Scientist: The target is a putative T7SS secretion signal domain-containing protein from Micrococcales.

Target sequence: MTAGGDPEAIRQHARRLRATAEEVARTGDRVRAGSGVEWVGVAADRYRERLAEHAQRVAAARDELLGTAAALERLADELEARQAAIRRAMQFVEDRLDDARRTVGRLGDLADDVLSGAERAARDAARGVLGTVAGGLPTPGSPDWSSVADRIGRIG

Starting minibinder: DFDDDEEFRERAKKIMNPLFKTFSNIFFTVIDDFEEMGFPFADFLKKLLEKEFKKLKKEYKSVMQ

Predicted structure:
């Protein structure tokens, strides 16, 4: 999944909102500066009063853009952290499966009465680890990897 | 599986929706007043604000994808 699960795509939206906020701020500056001293009288005074009101509205729009950009940035950080946690879980599971396969390859064909108590425990733990994925591995990127990692972490 | 991707997309939409409602209300208020005033600077300022509002609509559509 590309667009909806890409933290950088979300951050790109936030950067564009921050750029828009900068342009909105410049527009507010032009509103304040564009009063023009060449305009005098009641009409010019009323115009300046309305521009001051609009400058406040433009400032509020800028603040809203910045707040939304910050919220999107936090969402991207959260998605990135979730994806990183899933990658760590996948690596952990993969390492434990490799260890379990080696242990079963070494000990799996030996009779219980030939093995020490520690060897029987190691073989049983390795079989338990392999059993957690007997139904297949989760889809890459799935949060189910974290559930598998948790189950494997309790073996032992 | 696909629930995680949809979750984050929906959360982004929820973040963007209030912005667009607030921004649209502010912009239409400002634009309507500039049209009523009829001053020379009003048309220029209206075009600048409309340009920025179009950028926001584009970003909103991108998030909604």
């Amino acid at each position: 999944m590309t667009a909806g699960g890409d933290p950088e795509a979300i951050r790109q939206h936030a950067r564009r909102l921050r750029a828009t906020a900068e342009e909105v701020a410049r527009t507010g500056d032009r509103v304040r500066a564009g009063s023009g001293v060449e305009w005098v009288g009641v009409a010019a005074d009323r115009y300046r009063e309305r521009l001051a009101e609009h400058a406040q509205r433009v400032a509020a729009a800028r603040d809203e853009l910045l707040g939304t950009a910050a919220a999107l940035e936090r969402l991207a950080d959260e998605l990135e952290a979730r994806q990183a946690a899933i990658r760590r879980a996948m690596q952990f599971v993969e390492d434990r499966l490799d260890d379990a396969r080696r242990t079963v390859g070494r000990l799996g064909d030996l009779a219980d009465d030939v093995l020490s108590g520690a060897e029987r425990a190691a073989r049983d733990a390795a079989r338990g680890v392999l059993g957690t994925v007997a139904g297949g591995l989760p889809t890459p990127g799935s949060p189910d990897w974290s559930s598998v990692a948790d189950r494997i972490g309790r073996i032992g | 599986d696909f629930d995680d991707d949809e979750e984050f997309r929906e959360r982004a939409k929820k973040i963007m929706n209030p912005l667009f409602k607030t921004f649209s209300n502010i912009f239409f208020t400002v634009i309507d007043d500039f049209e009523e005033m009829g001053f020379p600077f009003a048309d220029f300022l209206k075009k600048l604000l409309e340009k920025e509002f179009k950028k926001l609509k584009k970003e909103y559509k991108s998030v909604m994808q």

All structures and binding effects here are computed predictions, not measurements.

Does D5N/D33N impair binding of this binder to the target?

Colleague: Yes, predicted binding is impaired. The binder's D5 only grazes target G4 and G5, but D33 forms a salt bridge with target R50 and a hydrogen bond to H54. Losing that charge may hurt, though the mutant has no reliable pose and the two mutations can't be separated.

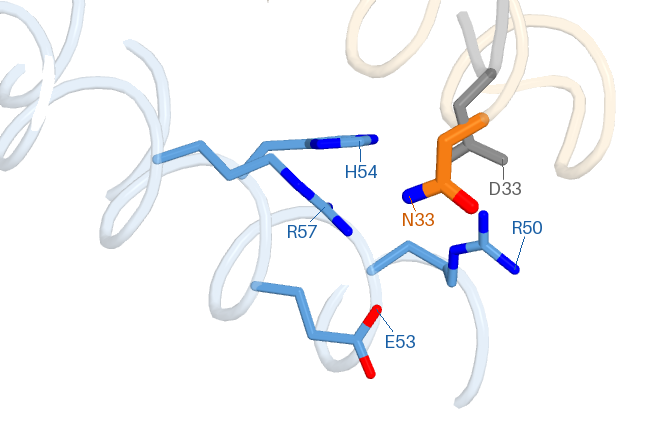
D33N laid onto the parent's pose near target R50 and H54, with the old side chain gray, the new one orange and target residues blue. Dashes in these pictures mark polar contacts in a single prediction; the discussion ignores those that don't recur across predictions.

Scientist: Does D4S/I15R confer improved recognition of the target?

Colleague: No, predicted recognition worsens, and the pose is uncertain. Serine can't keep D4's salt bridge to target R82, while arginine brings a charge where I15 meets nonpolar target A71, L72 and L75. Either could be responsible.

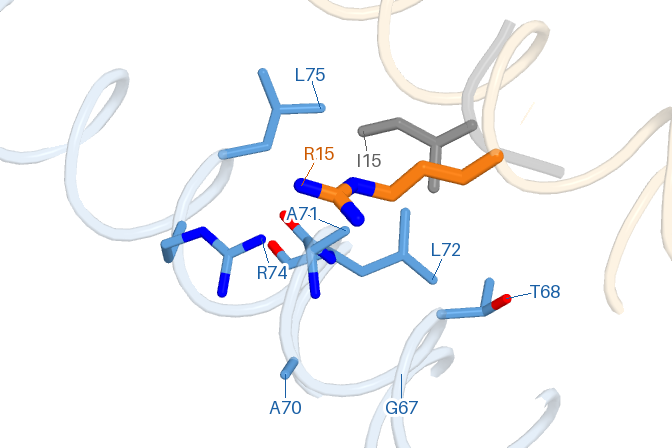
I15R laid onto the parent's pose near target A71, L72 and L75.

Scientist: In what direction, if any, would P40F move binding?

Colleague: Downward, by prediction. Binder P40, at the start of the second helix, rests against target W39. Proline may help shape that turn, but no dependable pose emerges to show what phenylalanine does.

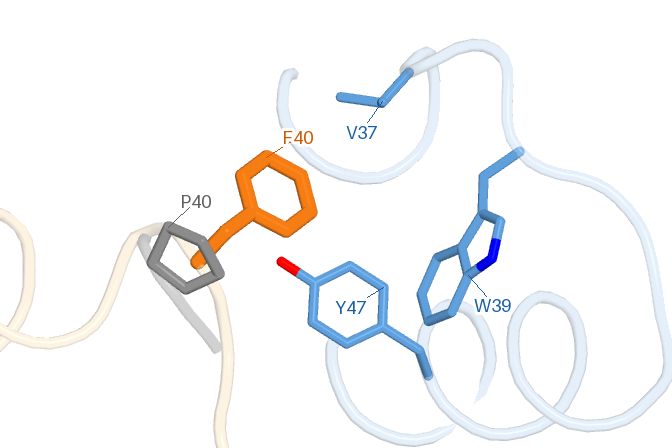
P40F with target V37, W39 and Y47.

Scientist: Would M37F/L56F bind weaker than the parent sequence, or stronger?

Colleague: Probably neither; they are predicted to be roughly equal, so the parent stays. Binder M37 lies against target Y47 and R50, and L56 brushes target L17 and L65. Where the new rings sit is unclear.

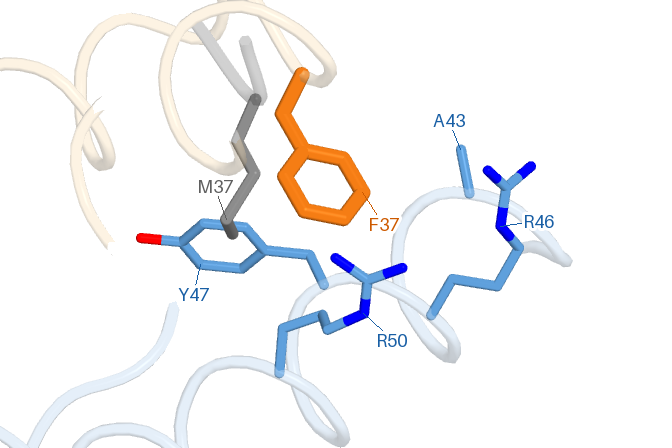
M37F with target R46, Y47 and R50.

Scientist: What happens to binding if we go with D4Y?

Colleague: It is predicted to improve, and this becomes the parent sequence. Near the start of the binder's first helix, aspartate pairs with target R82 and touches P143. Tyrosine gives up the salt bridge but contacts both residues, plus target G4 and I86. The broader packing apparently outweighs the lost charge.

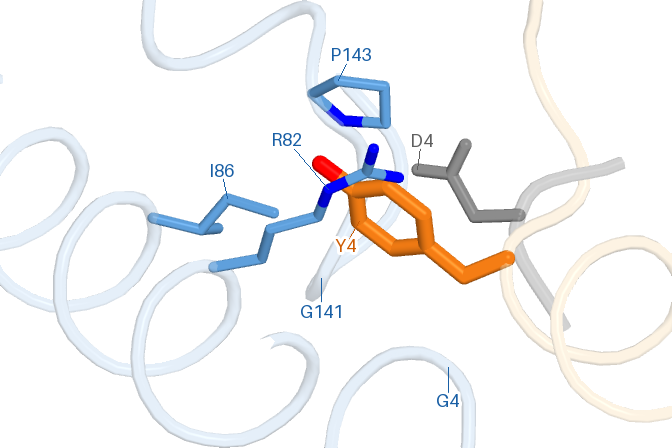
D4Y with target G4, R82, I86 and P143.

Scientist: Is F8E/N25R/D33E predicted to strengthen or weaken binding?

Colleague: Predicted to weaken it greatly, leaving no trustworthy pose. Binder F8 nestles among target L75, E78, L79 and R82, where glutamate would replace a ring with a charge near E78. That is a plausible cause, but N25R adds a positive charge near target R57, and D33E lengthens the partner of target R50.

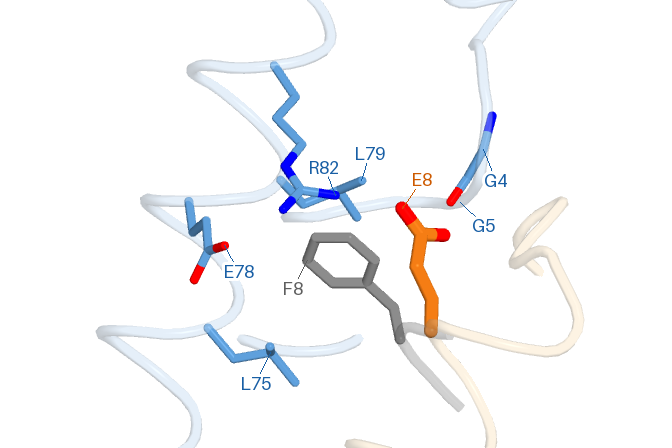
F8E laid onto the parent's pose near target L75, E78, L79 and R82.

Scientist: Does L49H impair binding?

Colleague: Yes, in the prediction. Binder L49, on the second helix, has no consistent target contact in this parent, and the mutant's pose is unresolved, so contacts don't explain the loss.

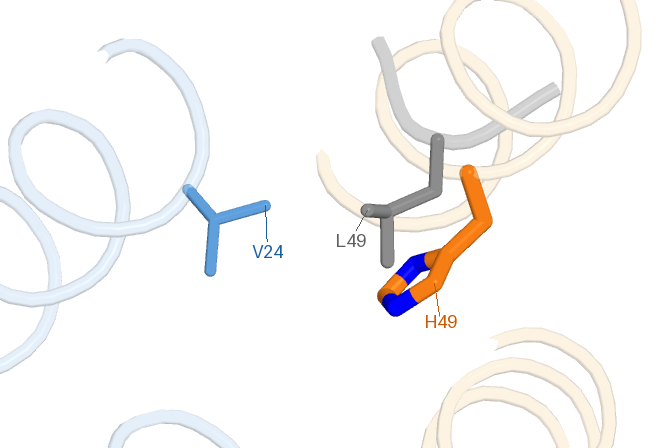
L49H laid onto the parent's pose near target V24.

Scientist: Does D5Y improve recognition?

Colleague: Yes, predicted recognition improves, so it is carried forward. Aspartate only skims target G4 and G5, whereas tyrosine settles against them. Glycines leave their backbone exposed, which may suit a flat ring. The binder's neighboring Y4 also gains target Q83.

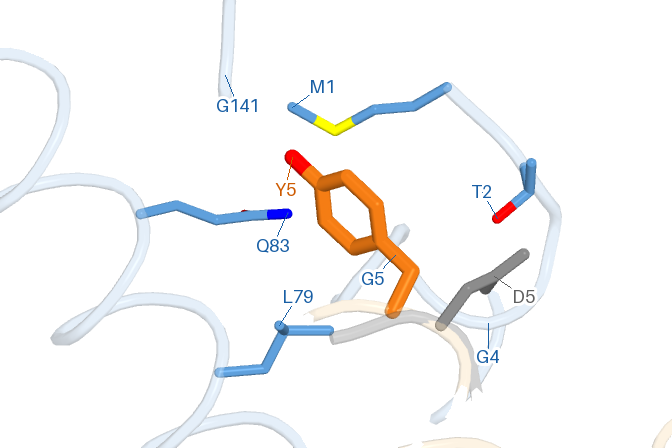
D5Y with target G4, G5, L79 and Q83.

Scientist: Which way, if any, would F8L move binding?

Colleague: Downward, the prediction says. Leucine still reaches target L75, E78, L79 and R82, but binder Y4 loses target L79 and Q83, and Y5 loses target G5. The larger ring may fill the site better and support its neighbors.

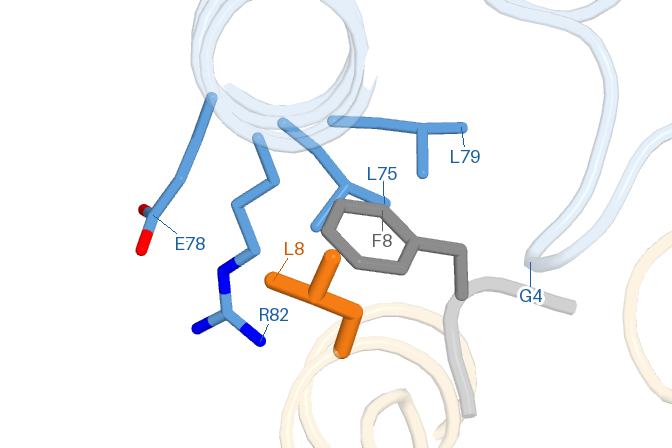
F8L with target L75, E78, L79 and R82.

Scientist: Would E7L bind weaker than the parent sequence, or stronger?

Colleague: Weaker, most likely, though the modelled pose is doubtful. With D4 gone, binder E7 supplies the remaining salt bridge to target R82, which leucine cannot make.

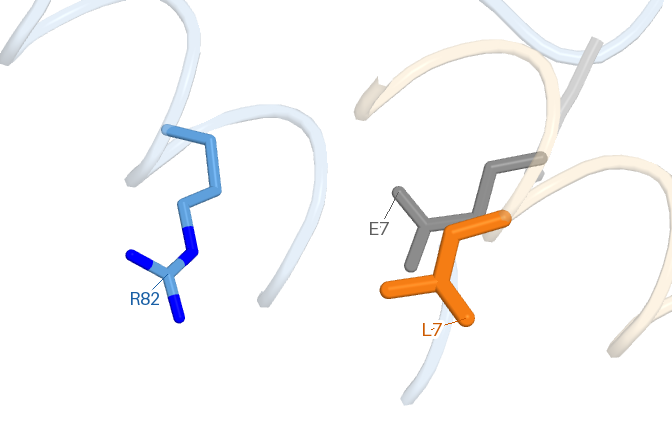
E7L with target R82.

Scientist: What happens if we go with E52L?

Colleague: Predicted binding improves, giving a new parent sequence. Binder E52, on the second helix, sits against the like charge of target E23. Leucine contacts target E23 and V24, and binder K55 gains a salt bridge to E23. Relieved repulsion and added packing probably both help.

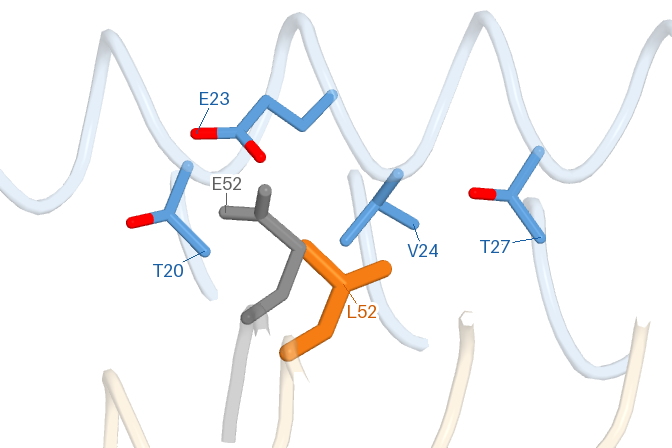
E52L with target E23, V24 and T27.

Scientist: Is F23L/F44K predicted to strengthen or weaken binding?

Colleague: Predicted to strengthen it, and both mutations are kept. Binder L23 retains the phenylalanine's contacts with target A61 and L65 but loses V24. At binder position 44, packing against target R30 gives way to a like charge beside it. These contacts don't explain the gain, and neither mutation can claim it alone.

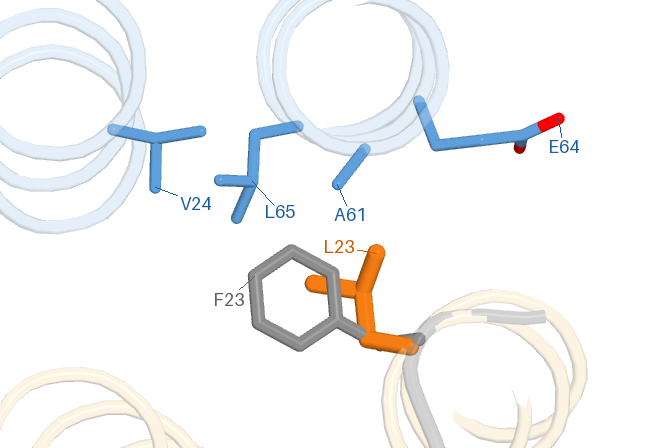
F23L with target V24, A61 and L65.

Scientist: Does F8K impair binding?

Colleague: Yes, predicted binding is severely impaired. Of the ring's contacts with target G4, L75, E78 and L79, lysine keeps only L79. Binder Y4 also loses target I86 and P143. A flexible, charged chain seems unable to hold this cluster together.

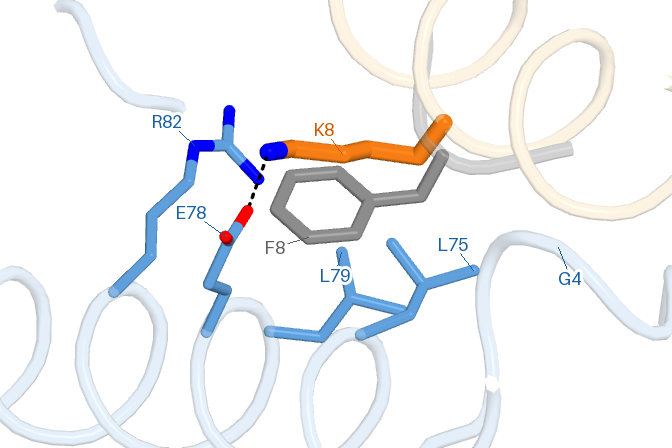
F8K with target G4, L75, E78 and L79.

Scientist: Does F27L improve recognition?

Colleague: No, modelled recognition worsens. Binder F27 lightly touches target V24 and A61, leucine makes no lasting contact, and binder E36 loses its salt bridge to target R50. The ring might be supporting the binder's own shape.

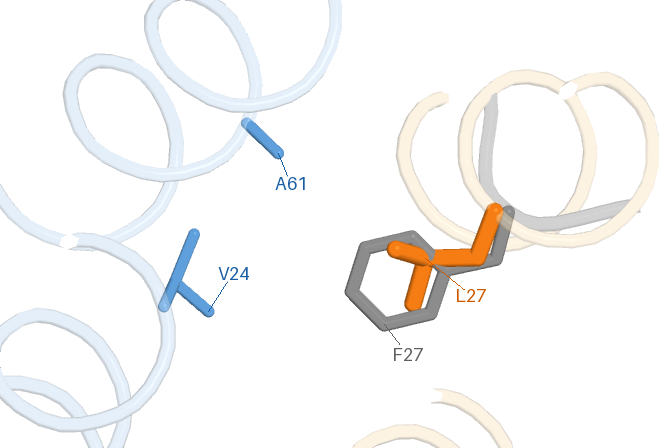
F27L with target V24 and A61.

Scientist: In what direction, if any, would L56W move binding?

Colleague: Sharply downward, by prediction. Binder L56 just grazes target L65. Tryptophan reaches target L17 instead, while binder F8 loses target G4. Its bulk may fit poorly, but the contacts hardly account for so large a drop.

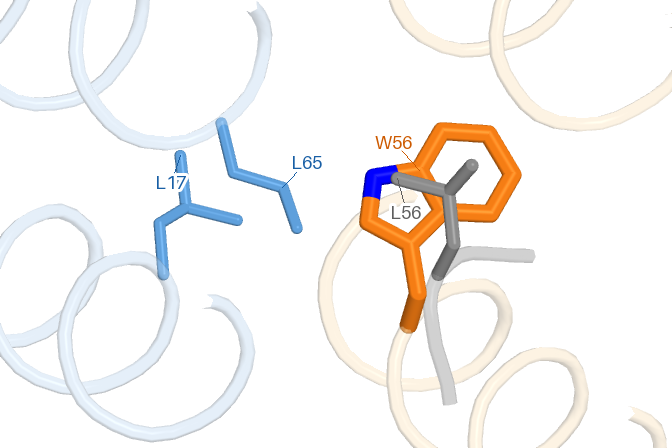
L56W with target L17 and L65.

Scientist: Would L56N bind weaker than the parent sequence, or stronger?

Colleague: Much weaker is the prediction. Asparagine hydrogen-bonds to target H13, but the binder shifts, and its F2 leaves target G141, S142 and P143. Taken with tryptophan, this suggests that both fit and nonpolar character matter at position 56.

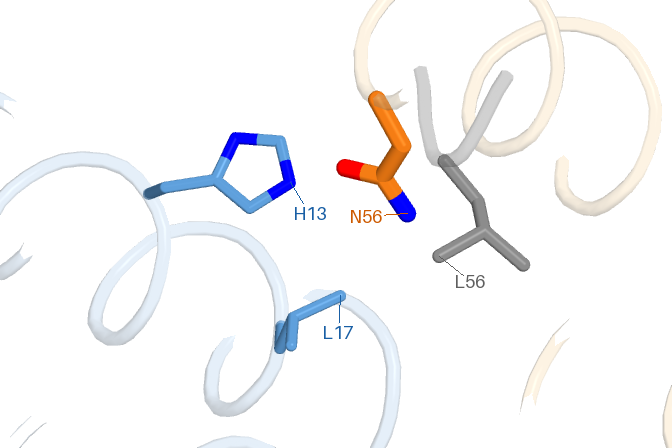
L56N near target H13 and L17, with the old binder laid onto the new pose.

Scientist: What happens if we go with M37F/S62N?

Colleague: Predicted binding gets weaker. Binder F37 keeps methionine's contacts with target Y47 and R50, but binder E36 loses its salt bridge to R50. Binder S62 skims target H13 and R16, and asparagine skims only H13. Since M37F/L56F is about neutral in an earlier parent, the blame can't simply go to M37F.

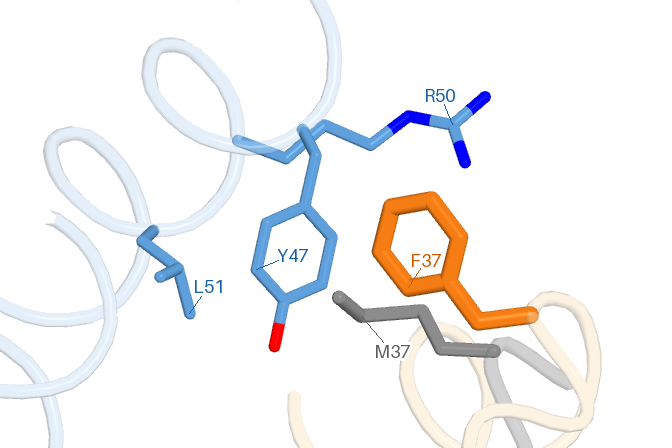
M37F with target Y47, R50 and L51.

Scientist: Is F8Y/L48D/K54E predicted to strengthen or weaken binding?

Colleague: Predicted to strengthen it, so all three are kept. Binder Y8 preserves the ring's packing, adds target R82 and hydrogen-bonds to target E78. Binder D48 turns leucine's contact with target R30 into a salt bridge. Position 54 has no persistent target contact either way. Both new polar interactions could help, but neither is isolated.

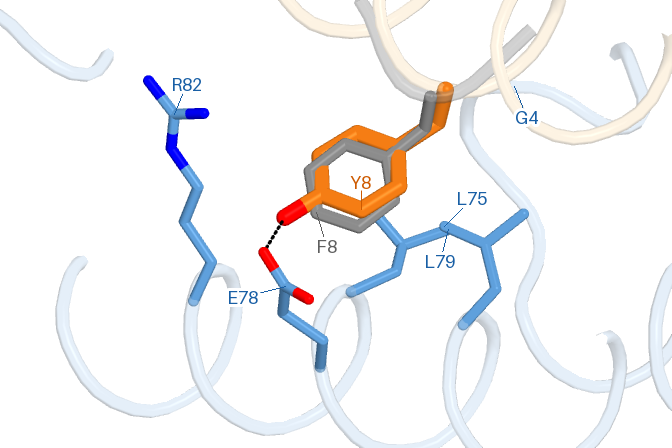
F8Y with target L75, E78, L79 and R82.

Scientist: Which design comes out best overall?

Colleague: That last mutant, D4Y/D5Y/F8Y/F23L/F44K/L48D/E52L/K54E relative to the start. It is predicted to bind far better than the starting design, with a confidently modelled interface.

Final sequence: DFDYYEEYRERAKKIMNPLFKTLSNIFFTVIDDFEEMGFPFADKLKKDLEKLFEKLKKEYKSVMQ

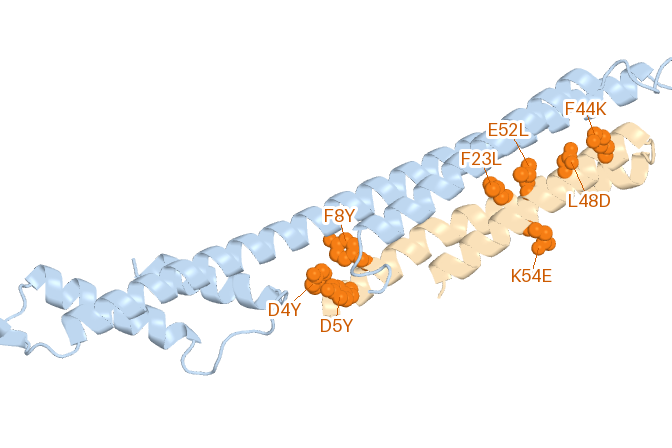
The final complex, with the target pale blue, the binder pale orange and side chains that differ from the start as orange spheres.

Scientist: So what does this target want from a binder?

Colleague: The predictions favor aromatic rings at binder positions 4, 5 and 8, covering target G4, G5 and the helical surface from L75 to I86. Nonpolar binder residues I15, L19, L23, I26, V30, F34 and M37 continue the interface along the target's helices, though most are not varied individually. On the binder's second helix, leucine is favored at 52, facing target E23 and V24, and at 56.

Opposite charges line this surface in the best model. Binder E7 pairs with target R82, R11 with E78, D33 and E36 with R50, D48 with R30, K55 with E23, and E59 with R16.

The predictions argue against leucine or lysine at binder position 8, losing the acid at 7, an acid at 52, and tryptophan or asparagine at 56. They also favor keeping binder F27 and L49, even though these touch the target little in the parents where they are mutated.